# Side-chain swaps in a nanobody against a GIY-YIG nuclease family protein

The target was a GIY-YIG nuclease family protein from Streptomycetaceae, or possibly one domain of it. Its site combined strands, a neighboring helix and nearby loops, and the binder was a nanobody (VHH).

Target sequence: MSTRGSFQKLVWHSTRSVALAHKVVPDVPGVYAYAELSELRGLAITRTWMYVGKGQSLSGRLNRHQVHLETNRLLRDWLHRSGERELHYAEVEVDMLDQAERDLISQLQPRFNRTRYAQHSLST

Starting nanobody: QVQLVETGGGLVQPGGSLRLSCTASGFTFEDYFMNWVRQAPGKGLEWLSGILLVGYMAYYADSVKGRFTISRDNAKNTLYLQMNSLQPDDTAVYFCARVIQTDSTFNSDYWGQGTQVTVSS

This is the structural model for those sequences.
Amino acid sequence: MSTRGSFQKLVWHSTRSVALAHKVVPDVPGVYAYAELSELRGLAITRTWMYVGKGQSLSGRLNRHQVHLETNRLLRDWLHRSGERELHYAEVEVDMLDQAERDLISQLQPRFNRTRYAQHSLST
Amino acid sequence: QVQLVETGGGLVQPGGSLRLSCTASGFTFEDYFMNWVRQAPGKGLEWLSGILLVGYMAYYADSVKGRFTISRDNAKNTLYLQMNSLQPDDTAVYFCARVIQTDSTFNSDYWGQGTQVTVSS
Repeated sequence: MSTRGSFQKLVWHSTRSVALAHKVVPDVPGVYAYAELSELRGLAITRTWMYVGKGQSLSGRLNRHQVHLETNRLLRDWLHRSGERELHYAEVEVDMLDQAERDLISQLQPRFNRTRYAQHSLST
Repeated sequence: QVQLVETGGGLVQPGGSLRLSCTASGFTFEDYFMNWVRQAPGKGLEWLSGILLVGYMAYYADSVKGRFTISRDNAKNTLYLQMNSLQPDDTAVYFCARVIQTDSTFNSDYWGQGTQVTVSS
């Protein structure tokens, strides 16, 4: 039996208000990704993916990143720097959270996640 | 010889819709993330949207969010951009681009010739 289009499409949202995202992101289960932008006046921008996470409460999980309870020091320090940032997020049913997070980490290879998953081979 | 060929452009009235296609050859399409970018007359390149390998994550520039939808069909080696609610400032040449990834950083490394979209009354 072959698997076709095995991955569920998610509805993605984003915001540049990263520091206050927990106040505007819904209180629903989901996954998220932080990115840093290198943006030059109308030119194509470069994205560097910094951290991927999941939570049964997106707003709650994002709030914990902003307070001293965040134990990933690299993420905490990055969140308090100046710079161009994006937060991307999508609602995911609770029983799919682990799979969605794993798949996102494997594709984005985010800088601050300690857990890594094998990525598809990309030609360079 | 990597090849990306954009089609589906044309002249539309404000509020109209178009669907762009980008057919890929010369590489294993399903192994690459893909972007759409555009260049308006006299302007630089503007990134519009990107998509991961199996369509898991799609993301958009603020200027097109809610109006444009990126998708891909790996069996047909084709990337799509559905563009709705088009306005005159969407007038541009639209390019699909193959993404190159270095560690956590995504860039575009190859571009097609583009397809012209013109929105005017």

Both chains are numbered sequentially, without an antibody numbering scheme. At the start, the binder's CDR3 paired backbone to backbone with target strand residues R47 and W49, while CDR2 reached from target W12 to the helix bearing L104, Q107 and L108.

All structures and effects on binding here are a prediction model's estimates, presumably sensible but never measured. Each mutant was compared with the parent, the best design up to that point.

## 1. Y56V+I100V+F106L+N107D

The mutant Y56V+I100V+F106L+N107D ranked far lower than the starting design and could not be placed reliably. In the parent, binder Y56 lay against target F7, L10, A100 and L104, and binder F106 against target W49 and L108. Removing both rings plausibly cost hydrophobic contact, although no swap was isolated.

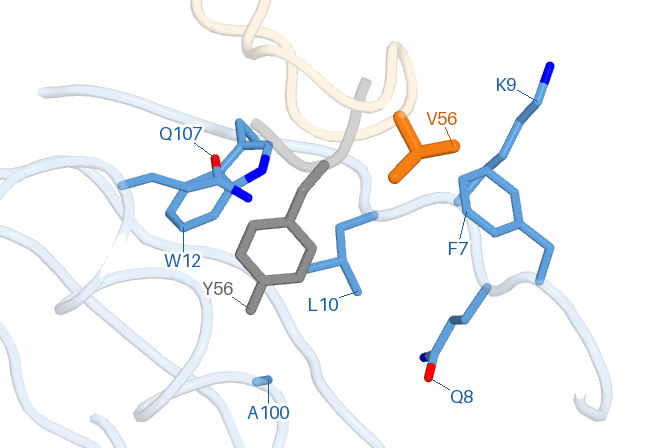
Binder Y56V, with the old side chain in gray, the new one in orange and target residues including F7, L10 and W12 in blue. In every panel, a dashed line is a polar contact in that particular model; the text goes by what most predictions agree on, which may be fewer bonds.

## 2. N107S

N107S left the ranking about the same, and the parent was retained. Serine preserved the hydrogen bond to target T46, suggesting that either small polar side chain could serve at this CDR3 position.

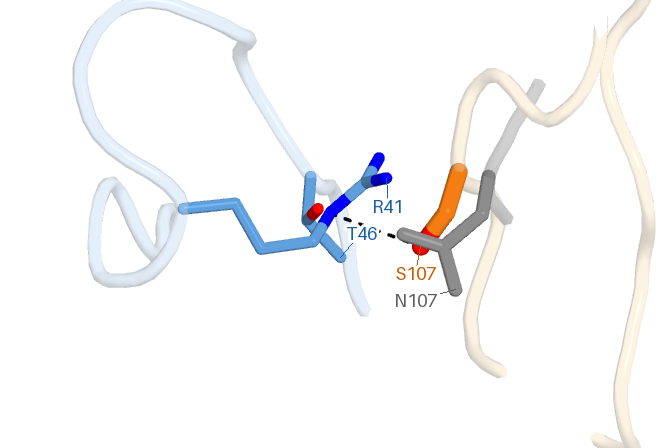
Binder N107S beside target R41 and T46.

## 3. F106Y

With F106Y alone, the design ranked far lower. Binder F106 had formed a backbone hydrogen bond with target R47 while its ring rested on target W49 and L108; the mutant had no dependable pose. Tyrosine adds only a hydroxyl, so this hydrophobic spot probably lacked room or a polar partner for it.

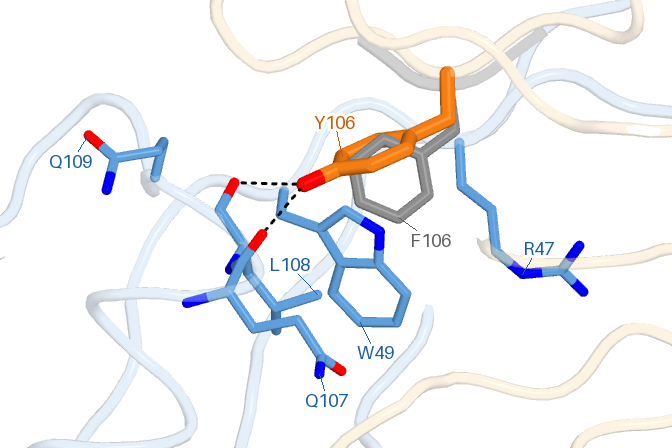
Binder F106Y among target R47, W49 and L108.

## 4. S108P

S108P ranked higher and became the parent. The CDR3 serine had made no stable target contact, whereas proline settled against target I45. Binder S104 also gained contact with target P110 and R111, and binder N107 with target L40, while binder V54 left target F7. Proline may have helped by adding nonpolar surface and stiffening the loop.

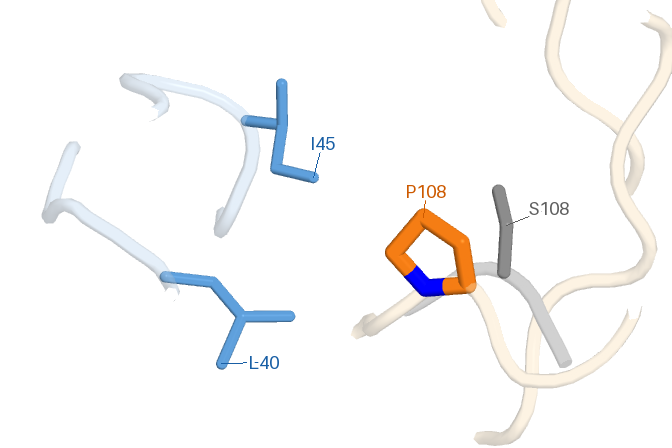
Binder S108P next to target L40 and I45.

## 5. L52Q+Y56M+M57I+T105Y

Combining L52Q+Y56M+M57I+T105Y gave a mutant that ranked far lower. No reliable complex emerged. In the parent, binder L52 met target Q107 and L108, Y56 met the target helix, M57 lay on target W12, W49 and H88, and T105 hydrogen-bonded to target T48. With all four contacting residues replaced, the cause could not be assigned.

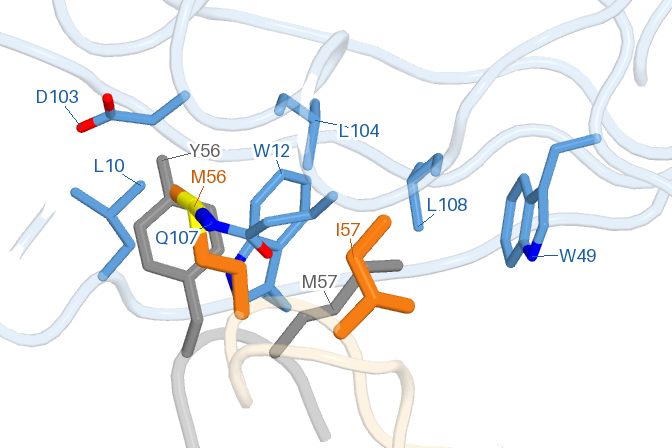
Binder Y56M+M57I near target W12, W49 and L104.

## 6. E30F+L52K+A58M+S104H

E30F+L52K+A58M+S104H ranked far below the parent, and its placement was uncertain. Binder E30 and A58 had contributed little contact, but S104 had hydrogen-bonded to the target backbone at W49, Q109 and R111. Histidine may have been too bulky there, and lysine at binder position 52 would have brought a charge toward hydrophobic target L108.

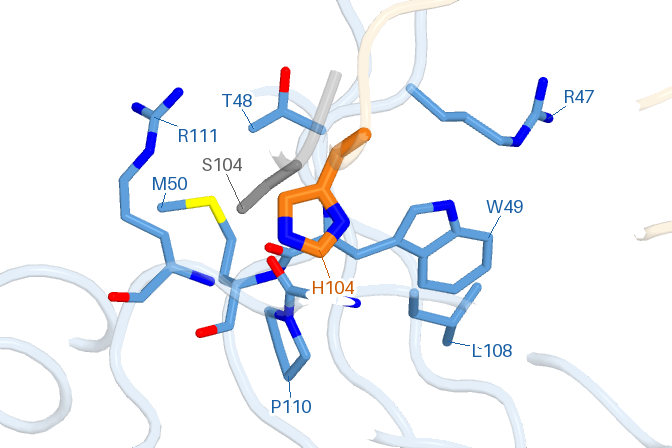
Binder S104H laid onto the parent's pose, with target W49, Q109, P110 and R111.

## 7. L52G+D103G+T105P+N107S

The swaps L52G+D103G+T105P+N107S together ranked much lower, with no trustworthy pose. Glycine removed the binder leucine that had touched target Q107 and L108. Proline at binder position 105 removed the threonine that bonded to target T48 and may have distorted the adjacent strand pairing. N107S, neutral earlier, was a less likely cause.

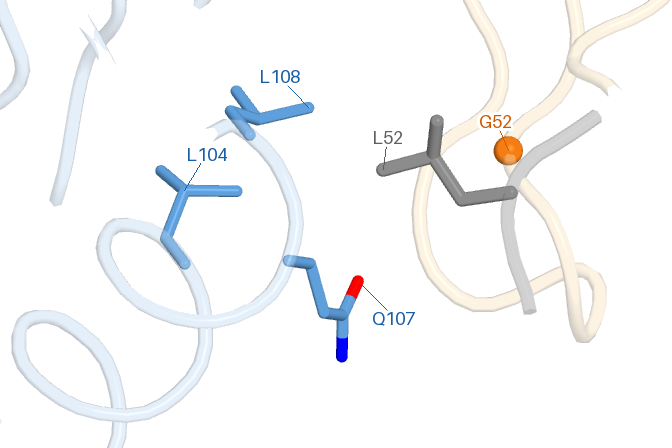
Binder L52G facing target L104, Q107 and L108.

## 8. Q101S

The single swap Q101S ranked far lower. Binder Q101, in CDR3, had hydrogen-bonded to target Q119 and to the backbone of target Q107 and L108. The mutant could not be positioned with confidence, but serine was presumably too short to bridge those partners.

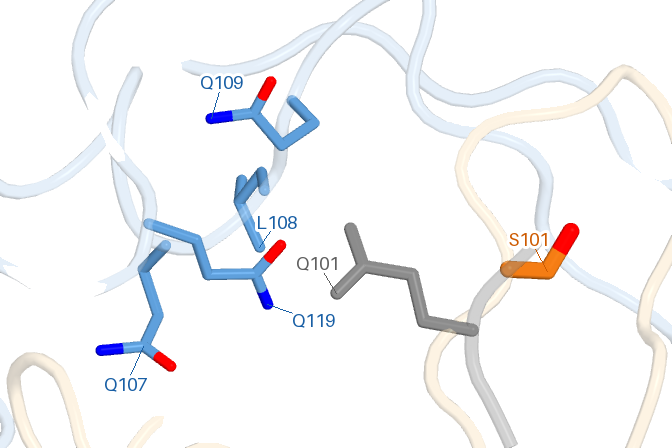
Binder Q101S with target Q107, L108, Q109 and Q119.

## 9. L52F+V54K+Q101R+T105R

L52F+V54K+Q101R+T105R also ranked far lower and yielded no credible complex. Long, charged arginines replaced the binder's hydrogen-bond partners for target Q119 and T48, while a larger ring replaced the leucine facing target L108. Crowding was a possible explanation, though the individual effects were not separated.

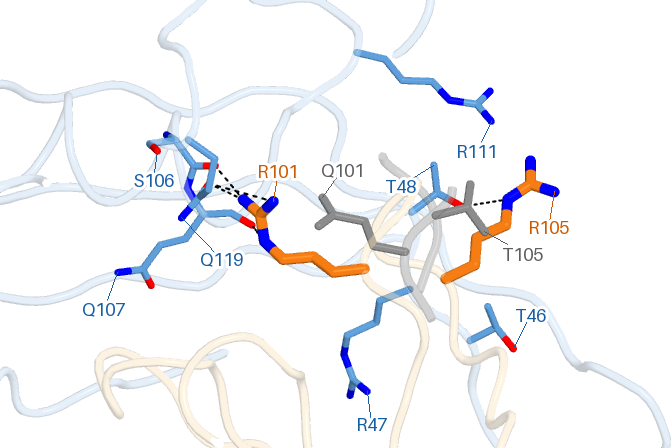
Binder Q101R+T105R near target T48, Q107, R111 and Q119.

## 10. D31L+D103L

The double mutant D31L+D103L ranked much lower, and its pose was unresolved. Binder D31 had only grazed target L122, and binder D103 had only brushed target L108 and Q109. Such marginal contacts did not explain the drop.

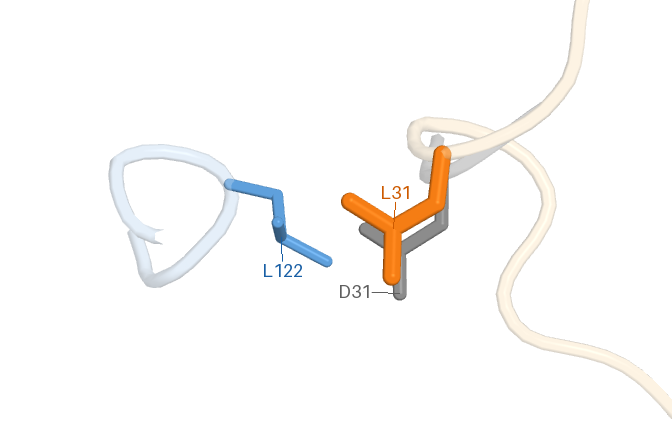
Binder D31L laid onto the parent's pose, beside target L122.

## 11. Y56R

Y56R ranked about level with the parent and was not carried forward. Arginine kept the backbone hydrogen bond to target W12. It gave up tyrosine's contacts with target L10, A100 and L104, but reached target F7 and formed a salt bridge with target D103. The new interactions apparently offset the lost ones.

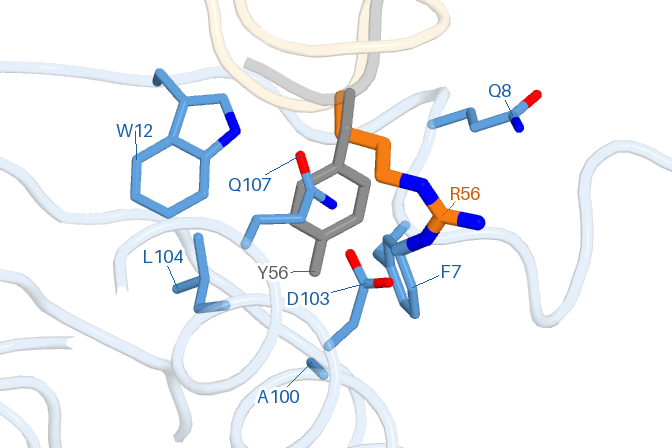
Binder Y56R among target F7, W12, D103 and L104.

## 12. I100R+D103G

The pair I100R+D103G ranked higher and was carried forward. Binder R100 made glancing contact with target T124, where isoleucine had no steady partner, and binder G103 skimmed target L108 and Q109 as aspartate had. Binder Y56 lost contact with target L10 and L104. The contacts offered no clear reason for the gain, and neither swap could be credited alone.

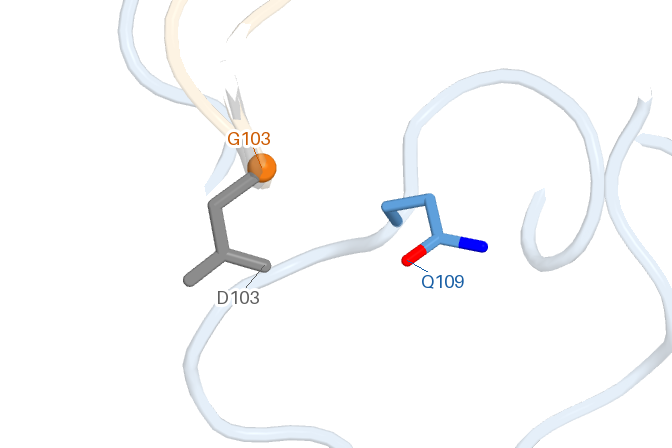
Binder D103G beside target Q109.

## 13. S104G

On its own, S104G ranked far lower. Glycine retained the backbone pairing with target W49 but lost serine's hydrogen bonds to the backbone of target Q109 and R111, along with its fit against P110 and R111. New bonds from binder G103 and T105 to target R111 evidently did not compensate. Serine probably fastened CDR3 to this target loop, and glycine may also have made it too flexible.

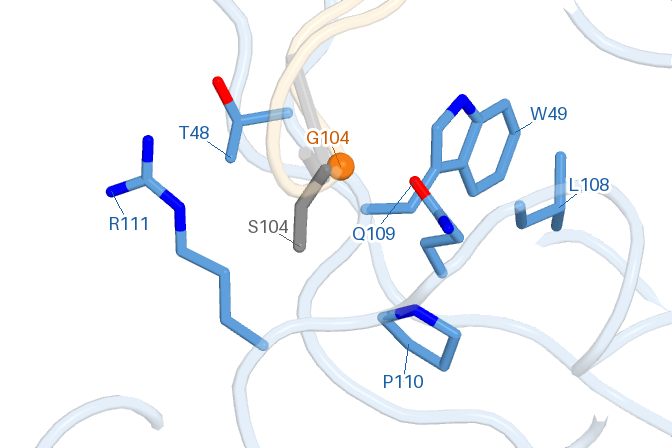
Binder S104G with target W49, Q109, P110 and R111.

## 14. Y32Q+V54K

Y32Q+V54K ranked above the parent and replaced it. Binder position 32, in CDR1, had no stable contact before or after. In CDR2, V54 had rested on target M1, whereas K54 lightly touched target F7 and S123, and binder Y56 regained target L10. Lysine may have suited this peripheral position, but its effect was not isolated.

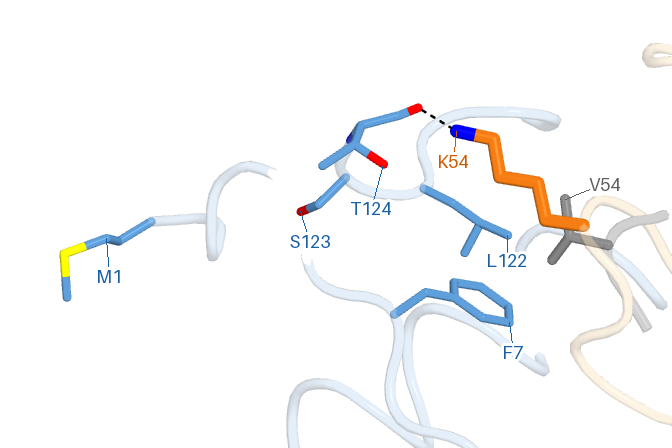
Binder V54K near target M1, F7, L122 and S123.

## 15. Q32Y+F33A+A58T+N107S

The mutant Q32Y+F33A+A58T+N107S ranked higher and became the parent, restoring the original binder Y32. Alanine gave up binder F33's contact with target Q107, which binder Y56 now touched, and binder T58 remained at the fringe of target W12. Binder S107 kept the hydrogen bond to target T46 and also nestled against it, while binder P108 gained target L40. The gain may have reflected this repacking as a whole, since N107S alone had been neutral in the starting design.

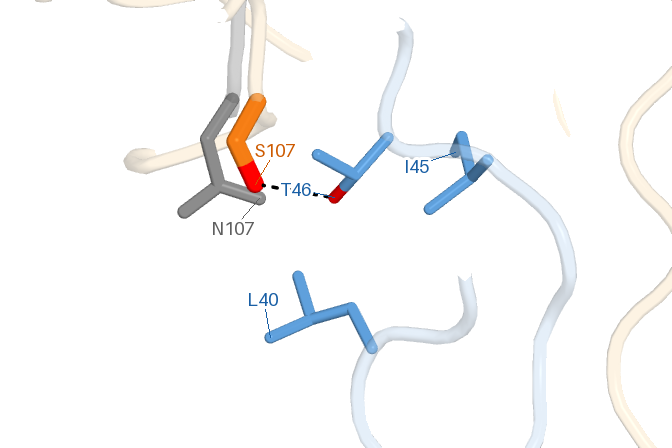
Binder N107S with target L40, I45 and T46.

## 16. Y56L+Y59R+F106L+S107D

With Y56L+Y59R+F106L+S107D, the design ranked far lower. Binder L56 still met the target helix, and binder D107 still bonded to target T46. However, binder L106 no longer reached target L108, and binder R59 put a positive charge near target R47, where tyrosine had lain. Lost packing and charge repulsion were both plausible causes.

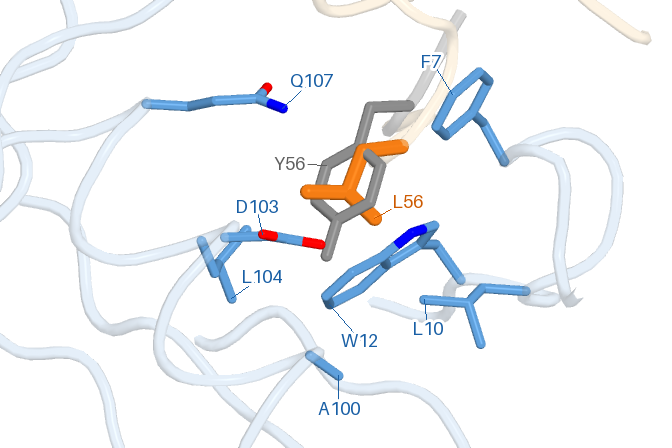
Binder Y56L among target W12, D103, L104 and Q107.

## 17. Y56I+F106R

Y56I+F106R ranked far below the parent, although both positions kept their backbone hydrogen bonds. Binder I56 touched target D103 in place of L104 and Q107. Binder R106 bonded to the backbone of target Q107 but lost the ring's contacts with target W49 and L108. A polar bond seemed a poor substitute for that packing, though Y56I may have contributed.

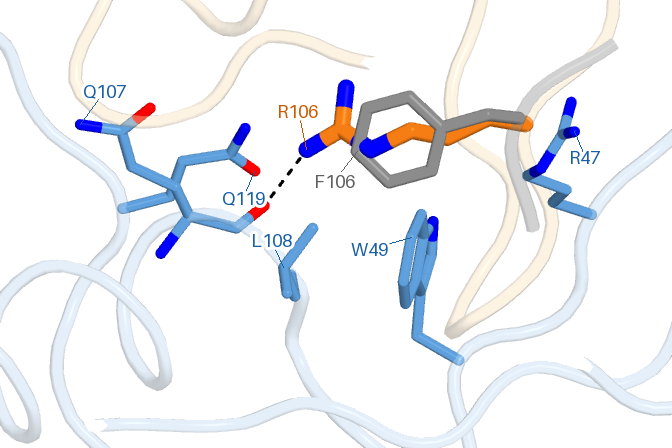
Binder F106R near target R47, W49, Q107 and L108.

## 18. L52T+Y56H+S104D+F106Q

The combination L52T+Y56H+S104D+F106Q ranked much lower and gave no reliable pose. More polar side chains replaced those covering target W49, L104 and L108, and a charged aspartate replaced the serine beside target P110. Either kind of change could have disrupted the interface.

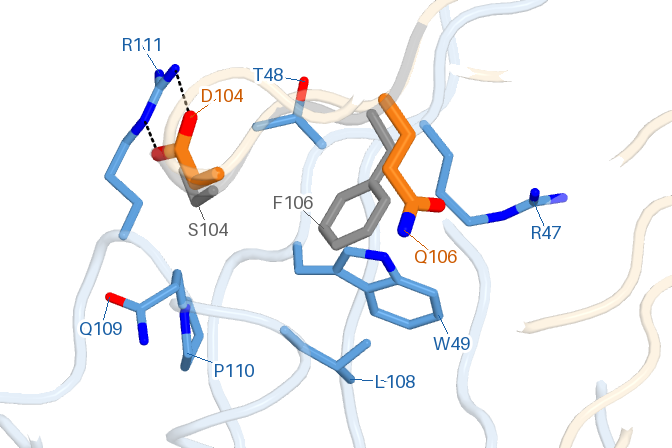
Binder S104D+F106Q with target W49, L108, P110 and R111.

## The best design and what the target wants

Mutant 15 was the best overall, ranking far higher than the start with a confidently predicted interface. It carried F33A+V54K+A58T+I100R+D103G+N107S+S108P.

Final nanobody: QVQLVETGGGLVQPGGSLRLSCTASGFTFEDYAMNWVRQAPGKGLEWLSGILLKGYMTYYADSVKGRFTISRDNAKNTLYLQMNSLQPDDTAVYFCARVRQTGSTFSPDYWGQGTQVTVSS

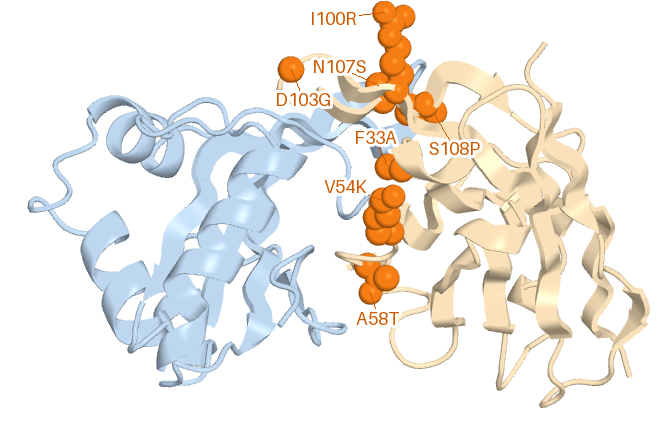
The final complex, with the target in pale blue, the binder in pale orange and side chains that differ from the start as orange spheres.

The predictions favored a CDR3 running along the target strand from T46 to W49. Single swaps pointed to three key binder residues: Q101, long enough to link the target helix backbone with Q119; S104, small and polar beside target P110; and F106, a nonpolar ring on target W49 and L108. Proline was preferred at binder position 108, against target L40 and I45. Small polar residues at binder positions 105 and 107 supplied hydrogen bonds to target T48 and T46.

In CDR2, the favored designs kept L52 against target L108, and M57 and Y59 over target W49 and H88, although these three were only changed in combination. Binder position 56 accepted either tyrosine or an arginine paired with target D103.

The predictions argued most directly against shortening binder Q101, removing the S104 side chain or adding a hydroxyl to F106. Less certainly, they disfavored bulk or charge at binder positions 104 and 105, replacing binder L52, and placing a positive charge beside target R47.